Mutating an antibody against the copper chaperone CopZ

The target is the bacterial copper chaperone CopZ: MNQEPRKQAFQITGMTCGHCKSAVESAIRATDGVTAAQVDLKAGKAVVEGQFVDKSIMASVEEAGYEAVASN

The starting antibody Fv, with its heavy and light chains each numbered sequentially, is: VH: EVQLVESGPGLVQPSQSLSITCTVSGFSGTSSGIHWVRQSPGKGLEWLGVIYSLGLTYYNAAFISRLSITKDNSKSQVFFKMNSLQPNDTAVYYCDRYGKGEPPVSYWGQGTLVTVSA VL: DVLMTQSPLSLPVSLGDQASISCRSSQTIVDPNGVSFLEWYLQKPGQSPKLLIYKASNRFYGVPDRFSGSGSGTDFTLKISRVEAEDLGVYYCFQSLKRPYTFGGGTKLEIK

This is the structural model for those sequences.
Amino acid sequence: MNQEPRKQAFQITGMTCGHCKSAVESAIRATDGVTAAQVDLKAGKAVVEGQFVDKSIMASVEEAGYEAVASN
Amino acid sequence: EVQLVESGPGLVQPSQSLSITCTVSGFSGTSSGIHWVRQSPGKGLEWLGVIYSLGLTYYNAAFISRLSITKDNSKSQVFFKMNSLQPNDTAVYYCDRYGKGEPPVSYWGQGTLVTVSA
Amino acid sequence: DVLMTQSPLSLPVSLGDQASISCRSSQTIVDPNGVSFLEWYLQKPGQSPKLLIYKASNRFYGVPDRFSGSGSGTDFTLKISRVEAEDLGVYYCFQSLKRPYTFGGGTKLEIK
Repeated sequence: MNQEPRKQAFQITGMTCGHCKSAVESAIRATDGVTAAQVDLKAGKAVVEGQFVDKSIMASVEEAGYEAVASN
Repeated sequence: EVQLVESGPGLVQPSQSLSITCTVSGFSGTSSGIHWVRQSPGKGLEWLGVIYSLGLTYYNAAFISRLSITKDNSKSQVFFKMNSLQPNDTAVYYCDRYGKGEPPVSYWGQGTLVTVSA
Repeated sequence: DVLMTQSPLSLPVSLGDQASISCRSSQTIVDPNGVSFLEWYLQKPGQSPKLLIYKASNRFYGVPDRFSGSGSGTDFTLKISRVEAEDLGVYYCFQSLKRPYTFGGGTKLEIK
């Protein structure tokens, strides 16, 4: 996985405030291979760019105290 | 009210395997990982590893050769297995629902004492 | 691994005293956003650890305001402004920035 950066959306549940948004963004940005992450609190979505495995994003969000699933 | 309950063997013979079950209740979902920590007089509190809701695991490298963490989501159970126990593995073993968000999630089981006979 | 060193190992007090517990990490436990992933736990006799302070200085739910945490980087302090009997037990610092997550060796708060 060295030549195709991804852009993947995730549905995030459990976010209710600005602190939640920042916590999720920080956790995702710290995940190996992530180059950008943006969270829309009202939509409950994160858009993640880089070279990563979806399960690693889900684990990082889970460790922050929330849930994530990839949006198809 | 989140509850975690560890169920283990109590006494283990040297070189045998340890199996502990963590039963999790009080949650409607799987919003954070289940971590394992042990506490011994000689080494204090040691983080052993974690399993997340989709089955991804991370282990402390000091234990990775003999440690396996698995789960059954349908039963809300996490299984801890450690091979080749020795007397210095005598400890209280905890499962801990932990998340480092804002605020954190922190729910510890009561712990189960495991004694490895000398 | 990040080594967490607490001092003192034992802290005898009289009820009503101030208490101060130090925790030092062998590496920074601050993330790129400036957040310190440092927690303090209290373990009372016969109980599992209970979270008191997270992110170095924030009190968890139900924690009295006589508990305060401070510090950043590698050097952290827990203070209890007026020790009560319910505060006795062993205090642990804990870092959750870098795996394996690690605990300090503990500080036993006990009556003189």

All the structures and binding effects described here come from computation, and none has been measured.

The first variant changes light aspartate 31 to glycine, and the result is a predicted loss against the starting design, which remains the reference. In CDR-L1, light Asp31 only grazes the target's Ser26, yet the variant cannot be placed reliably on CopZ. So faint a contact hardly explains the loss. Glycine may loosen a loop that the aspartate helps hold in shape.

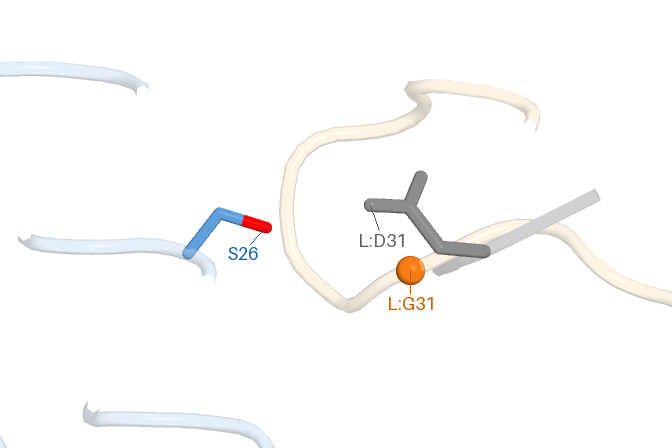
Light aspartate 31 to glycine, with the old side chain in gray, the new residue in orange and the target's Ser26 in blue. These views use one predicted model apiece and draw its polar contacts as dashes; the text goes by what most predictions agree on, which may be fewer bonds.

Heavy leucine 54 to glutamate is computed to be favorable. This CDR-H2 residue rests against the target's Met58 both before and after, so the contacts alone do not account for the gain. One possibility is that glutamate's two methylene groups preserve the nonpolar contact while its negative tip suits the nearby Lys55 of CopZ. This variant becomes the reference.

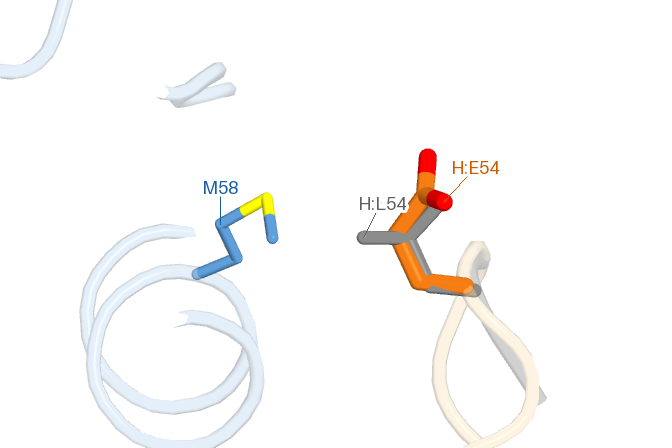
Heavy leucine 54 to glutamate, shown with the target's Met58.

With heavy tyrosine 52 changed to leucine, the antibody is expected to be a much weaker binder. Heavy Tyr52, also in CDR-H2, lies across the target's helical residues Ala59, Glu62 and Glu63 and hydrogen bonds to Glu63. Leucine is hydrophobic but offers neither a flat ring nor a hydroxyl, which probably explains why no convincing complex emerges. The tyrosine stays.

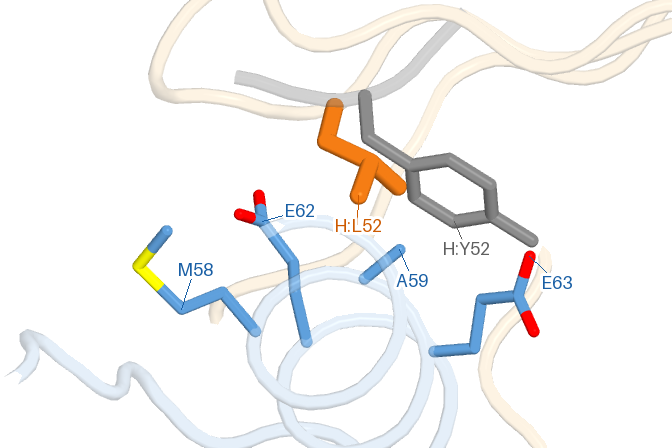
Heavy tyrosine 52 to leucine, shown with the target's Met58, Ala59, Glu62 and Glu63.

Light asparagine 33 to serine brings a predicted loss and is set aside. In the reference, this CDR-L1 asparagine just brushes the target's Ser26, and with serine the binding arrangement becomes uncertain. The longer amide may reach polar partners that serine cannot, though the slight contact is thin evidence for that.

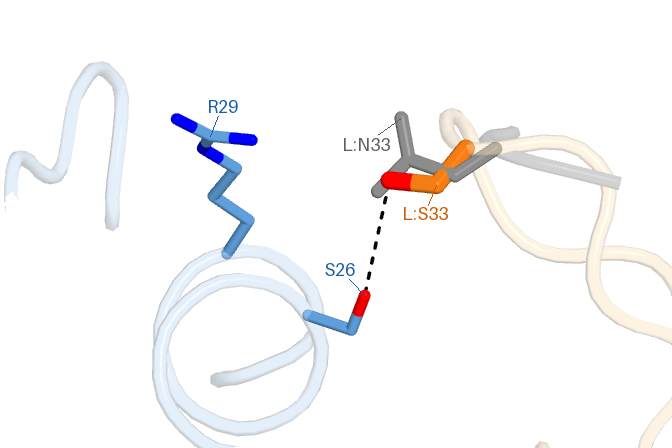
Light asparagine 33 to serine, shown with the target's Ser26 and Arg29.

Changing heavy lysine 100 to methionine is computed to be strongly unfavorable. In CDR-H3, heavy Lys100 leans on the target's Glu63, and their backbones share a hydrogen bond. Methionine has a similar length and could in principle make the same backbone bond, yet the variant has no dependable binding geometry. The likely missing ingredient is positive charge beside an acidic patch, and the reference keeps its lysine.

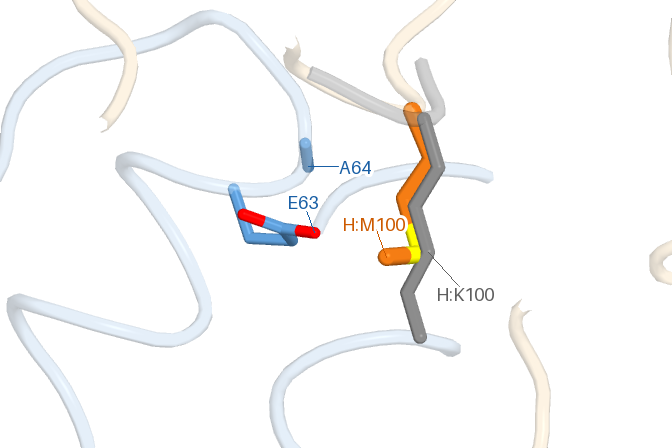
Heavy lysine 100 to methionine, with the variant laid onto the earlier design's pose beside the target's Glu63 and Ala64.

Heavy serine 31 to asparagine leaves predicted binding about the same. The CDR-H1 serine touches the target's Glu62 and Glu67 and hydrogen bonds to Glu62. Asparagine still touches Glu62 but makes its hydrogen bond to Glu67. This looks like an even trade between neutral hydrogen bond donors, and the reference is unchanged.

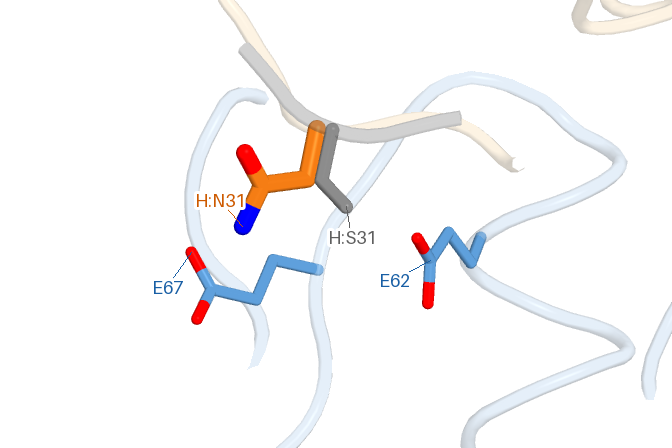
Heavy serine 31 to asparagine, shown with the target's Glu62 and Glu67.

Next door, heavy serine 32 to glutamate is expected to give a weaker binder. The serine makes only marginal contact with the target's Glu62, and the variant does not settle into a clear position on CopZ. A larger, negative side chain could crowd or repel that glutamate, so the small neutral serine seems a better fit. It is retained.

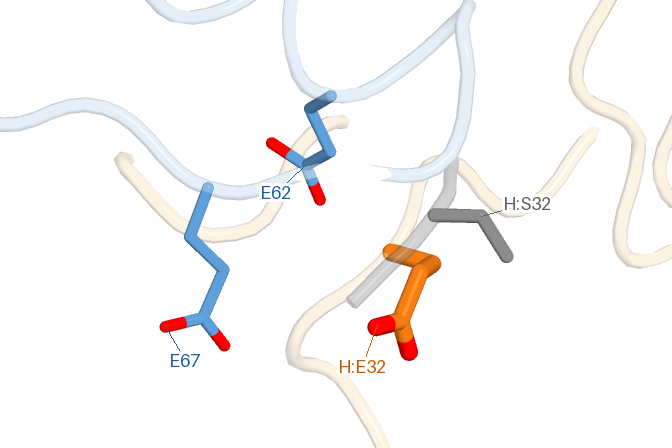
Heavy serine 32 to glutamate, shown with the target's Glu62 and Glu67.

A large predicted loss follows the mutation of heavy glycine 29 to valine, which is dropped. This CDR-H1 glycine has no consistent contact with CopZ, so the contacts cannot say why the variant's placement is so uncertain. Glycine allows backbone angles that a branched residue like valine resists, and the loop may depend on that freedom.

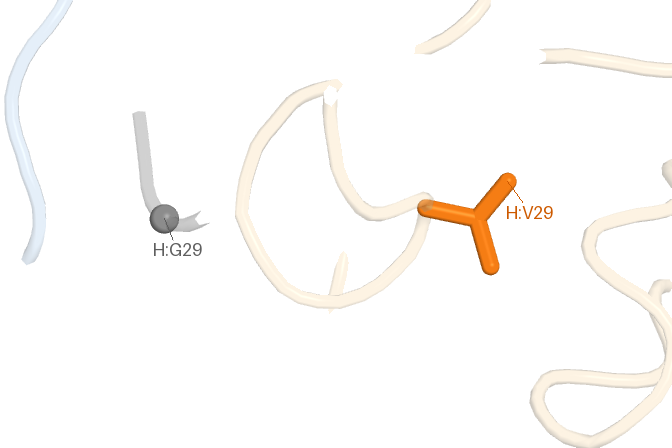
Heavy glycine 29 to valine, with the variant laid onto the earlier design's pose and no target residue near enough to draw.

Heavy glutamate 54 to aspartate is computed to be highly unfavorable. The glutamate lies against the target's Met58, while the aspartate variant yields no trustworthy complex. The charge is the same, but the side chain is one methylene shorter. Since leucine also makes the Met58 contact, the position seems to need enough hydrocarbon to meet the methionine, with any charge held farther out. Heavy Glu54 stays.

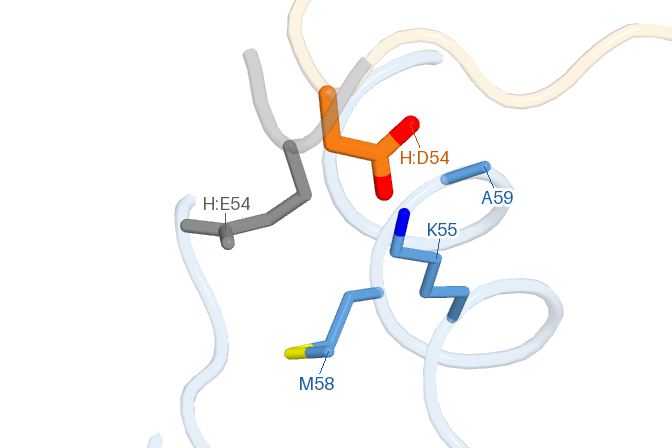
Heavy glutamate 54 to aspartate, shown with the target's Lys55, Met58 and Ala59.

Light tyrosine 101 to tryptophan gives a predicted gain. The CDR-L3 tyrosine presses against the target's Glu63 and hydrogen bonds to it. Tryptophan keeps the close contact but gives up the bond, and elsewhere heavy Leu56 comes to rest on the target's Ala59. A broader ring and a snugger fit along the helix may outweigh the lost hydrogen bond. Light Trp101 joins heavy Glu54 in the new reference.

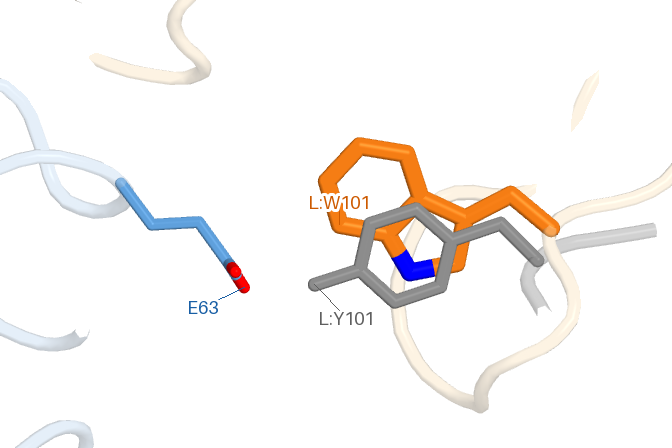
Light tyrosine 101 to tryptophan, shown with the target's Glu63.

Heavy serine 53 to threonine makes little predicted difference. Either residue at this CDR-H2 position hydrogen bonds to the target's Glu62 through both backbone and side chain, as one might expect when the hydroxyl is preserved. Heavy Glu54 loses a contact it has in the reference with the target's Lys55, at no evident cost. The serine is kept.

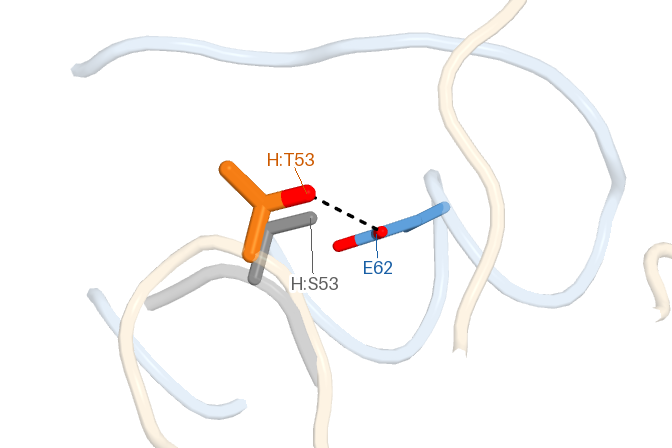
Heavy serine 53 to threonine, shown with the target's Glu62.

Mutating light asparagine 33 to glycine is computed to be unfavorable. In the current reference, the asparagine hydrogen bonds to the backbone of the target's Ser22, whereas glycine holds no lasting contact. Heavy Gly101 gains a backbone-to-backbone hydrogen bond with the target's Ala64, but heavy Leu56 slips off the target's Ser56. Together with the serine result, this suggests that the amide's reach matters, and light Asn33 remains.

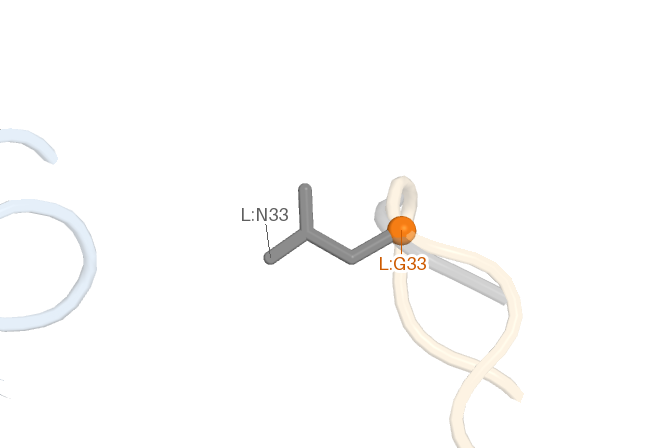
Light asparagine 33 to glycine, with the old binder laid onto the new pose and no target residue near enough to draw.

The variant carrying heavy serine 31 to aspartate is expected to be a far weaker binder. Serine sits against the target's Glu62 and Glu67, donating a hydrogen bond to Glu62, and with aspartate the complex is poorly defined. The earlier asparagine has nearly the same shape and is tolerated, which points to charge: aspartate swaps a donor for a carboxylate beside two other carboxylates. The mutation is not carried forward.

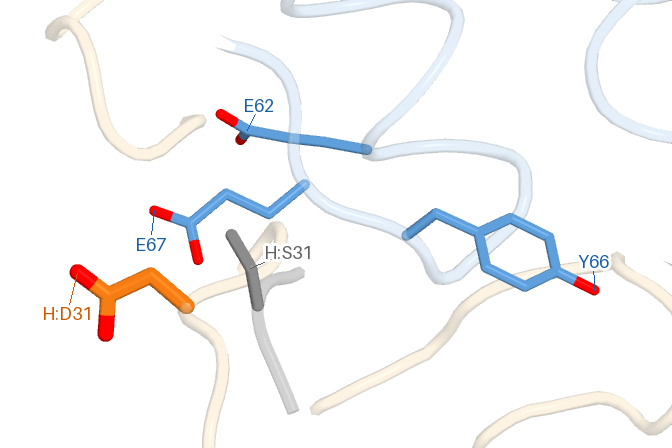
Heavy serine 31 to aspartate, shown with the target's Glu62, Tyr66 and Glu67.

Heavy tyrosine 52 to serine produces a large predicted loss, and the reference stands. The tyrosine covers the target's Ala59, Glu62 and Glu63 and bonds to Glu63, while the serine variant finds no well-supported position. Serine has a hydroxyl, but on a very short side chain. Neither it nor leucine can stand in, so the site appears to need the ring and the hydroxyl at its far end.

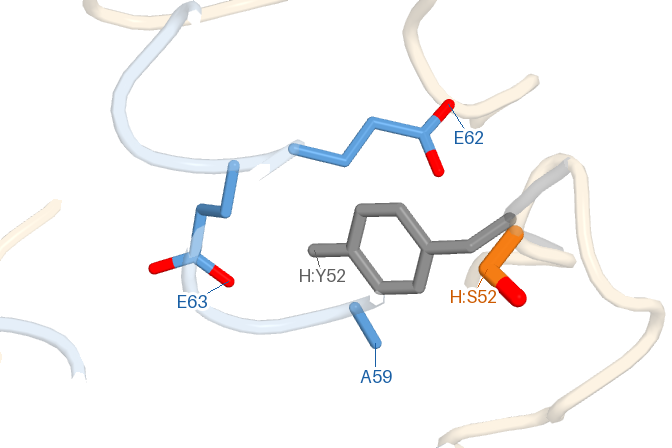
Heavy tyrosine 52 to serine, with the variant laid onto the earlier design's pose beside the target's Ala59, Glu62 and Glu63.

Heavy glycine 99 to asparagine is computed to be strongly favorable. The CDR-H3 glycine scarcely meets the target's Glu63, whereas asparagine nestles against both Glu63 and the loop residue Gly65. Its surroundings shift too. Heavy His35 gains a hydrogen bond to the target's Glu63, heavy Tyr98 closes in on that same residue, and heavy Leu56 picks up the target's Lys55 as heavy Glu54 loses its packing there.

Meanwhile, heavy Lys100 and light Arg99 both give up salt bridges to the target's Glu63. The asparagine plausibly fills a gap and lets the antibody enclose that glutamate more closely, repaying the lost charge pairs. This variant becomes the reference.

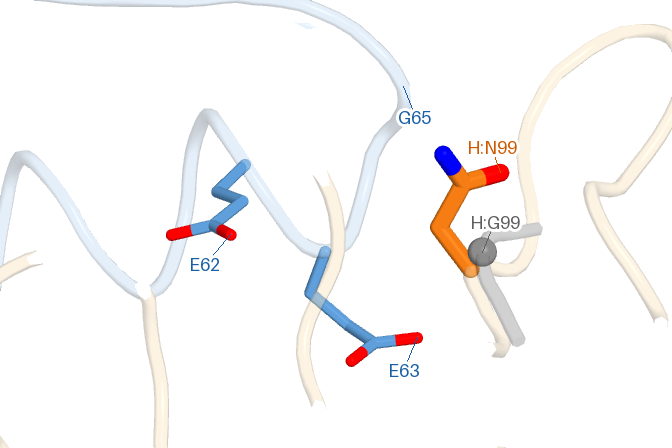
Heavy glycine 99 to asparagine, shown with the target's Glu62, Glu63 and Gly65.

On this new background, heavy serine 53 to threonine leaves predicted binding essentially unchanged. The backbone and side-chain hydrogen bonds to the target's Glu62 persist, so the extra methyl group seems neither to help nor to hinder. The reference keeps serine.

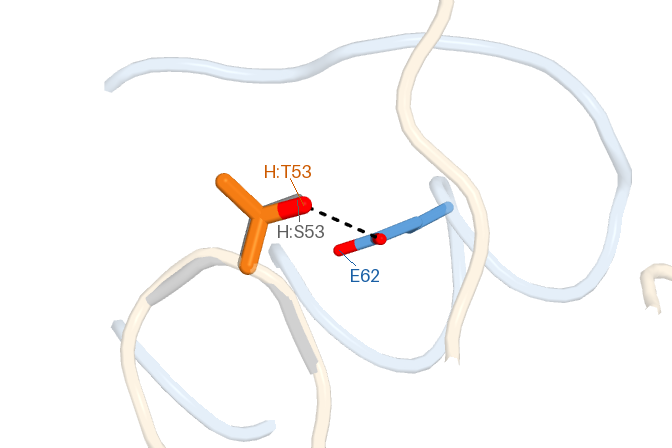
Heavy serine 53 to threonine in the background containing heavy Asn99, shown with the target's Glu62.

Heavy leucine 56 to arginine is computed to be roughly neutral. The CDR-H2 leucine lies along the target's Lys55, Ser56 and Ala59. Arginine keeps the contacts with Lys55 and Ala59, presumably through its long stem, and forms a hydrogen bond to Ser56. Elsewhere, heavy Lys100 loses a backbone hydrogen bond to the target's Glu63. The changes may cancel out, and the leucine stays.

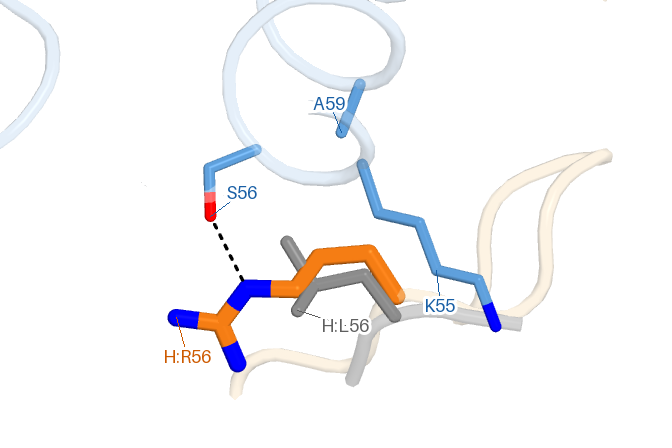
Heavy leucine 56 to arginine, shown with the target's Lys55, Ser56 and Ala59.

The best design overall carries heavy leucine 54 to glutamate, heavy glycine 99 to asparagine and light tyrosine 101 to tryptophan. It is expected to be a much stronger binder than the starting antibody, although confidence in its modelled interface is only moderate.

Its sequence is: VH: EVQLVESGPGLVQPSQSLSITCTVSGFSGTSSGIHWVRQSPGKGLEWLGVIYSEGLTYYNAAFISRLSITKDNSKSQVFFKMNSLQPNDTAVYYCDRYNKGEPPVSYWGQGTLVTVSA VL: DVLMTQSPLSLPVSLGDQASISCRSSQTIVDPNGVSFLEWYLQKPGQSPKLLIYKASNRFYGVPDRFSGSGSGTDFTLKISRVEAEDLGVYYCFQSLKRPWTFGGGTKLEIK

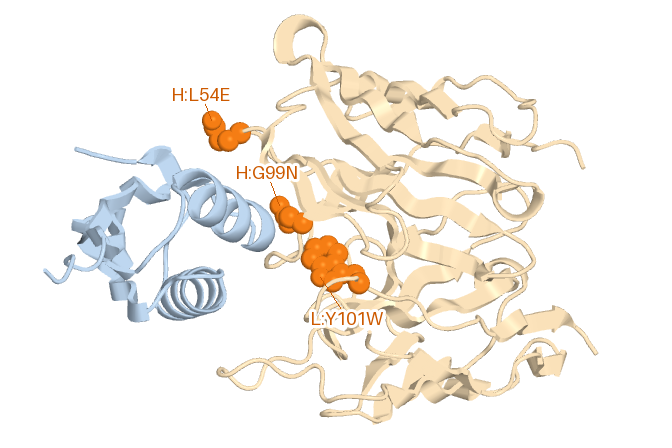
The whole final complex, with CopZ in pale blue, the antibody in pale orange and the side chains that differ from the start as orange spheres.

The predictions favor an antibody that grips the CopZ helix bearing Glu62 and Glu63. Around the target's Glu63, they favor tyrosine at heavy 52, a gap-filling asparagine at heavy 99, the positive lysine at heavy 100 and a broad tryptophan ring at light 101, with heavy His35 and Tyr98 in support. The target's Glu62 suits neutral hydrogen bond donors: serine or threonine at heavy 53, serine or asparagine at heavy 31, and the backbone of heavy Ser32 and Gly33.

Toward the target's Lys55, Met58 and Ala59, the predictions prefer side chains with some hydrocarbon length, namely glutamate at heavy 54 and leucine or arginine at heavy 56. At the edge, they favor keeping light Asn33 to reach the backbone of the target's Ser22. They disfavor acidic residues at heavy 31 and 32, a shortened acid at heavy 54, and losing the tyrosine at heavy 52 or the charge at heavy 100. They also warn against treating heavy Gly29 and light Asp31 as free to change simply because they make little or no contact with CopZ.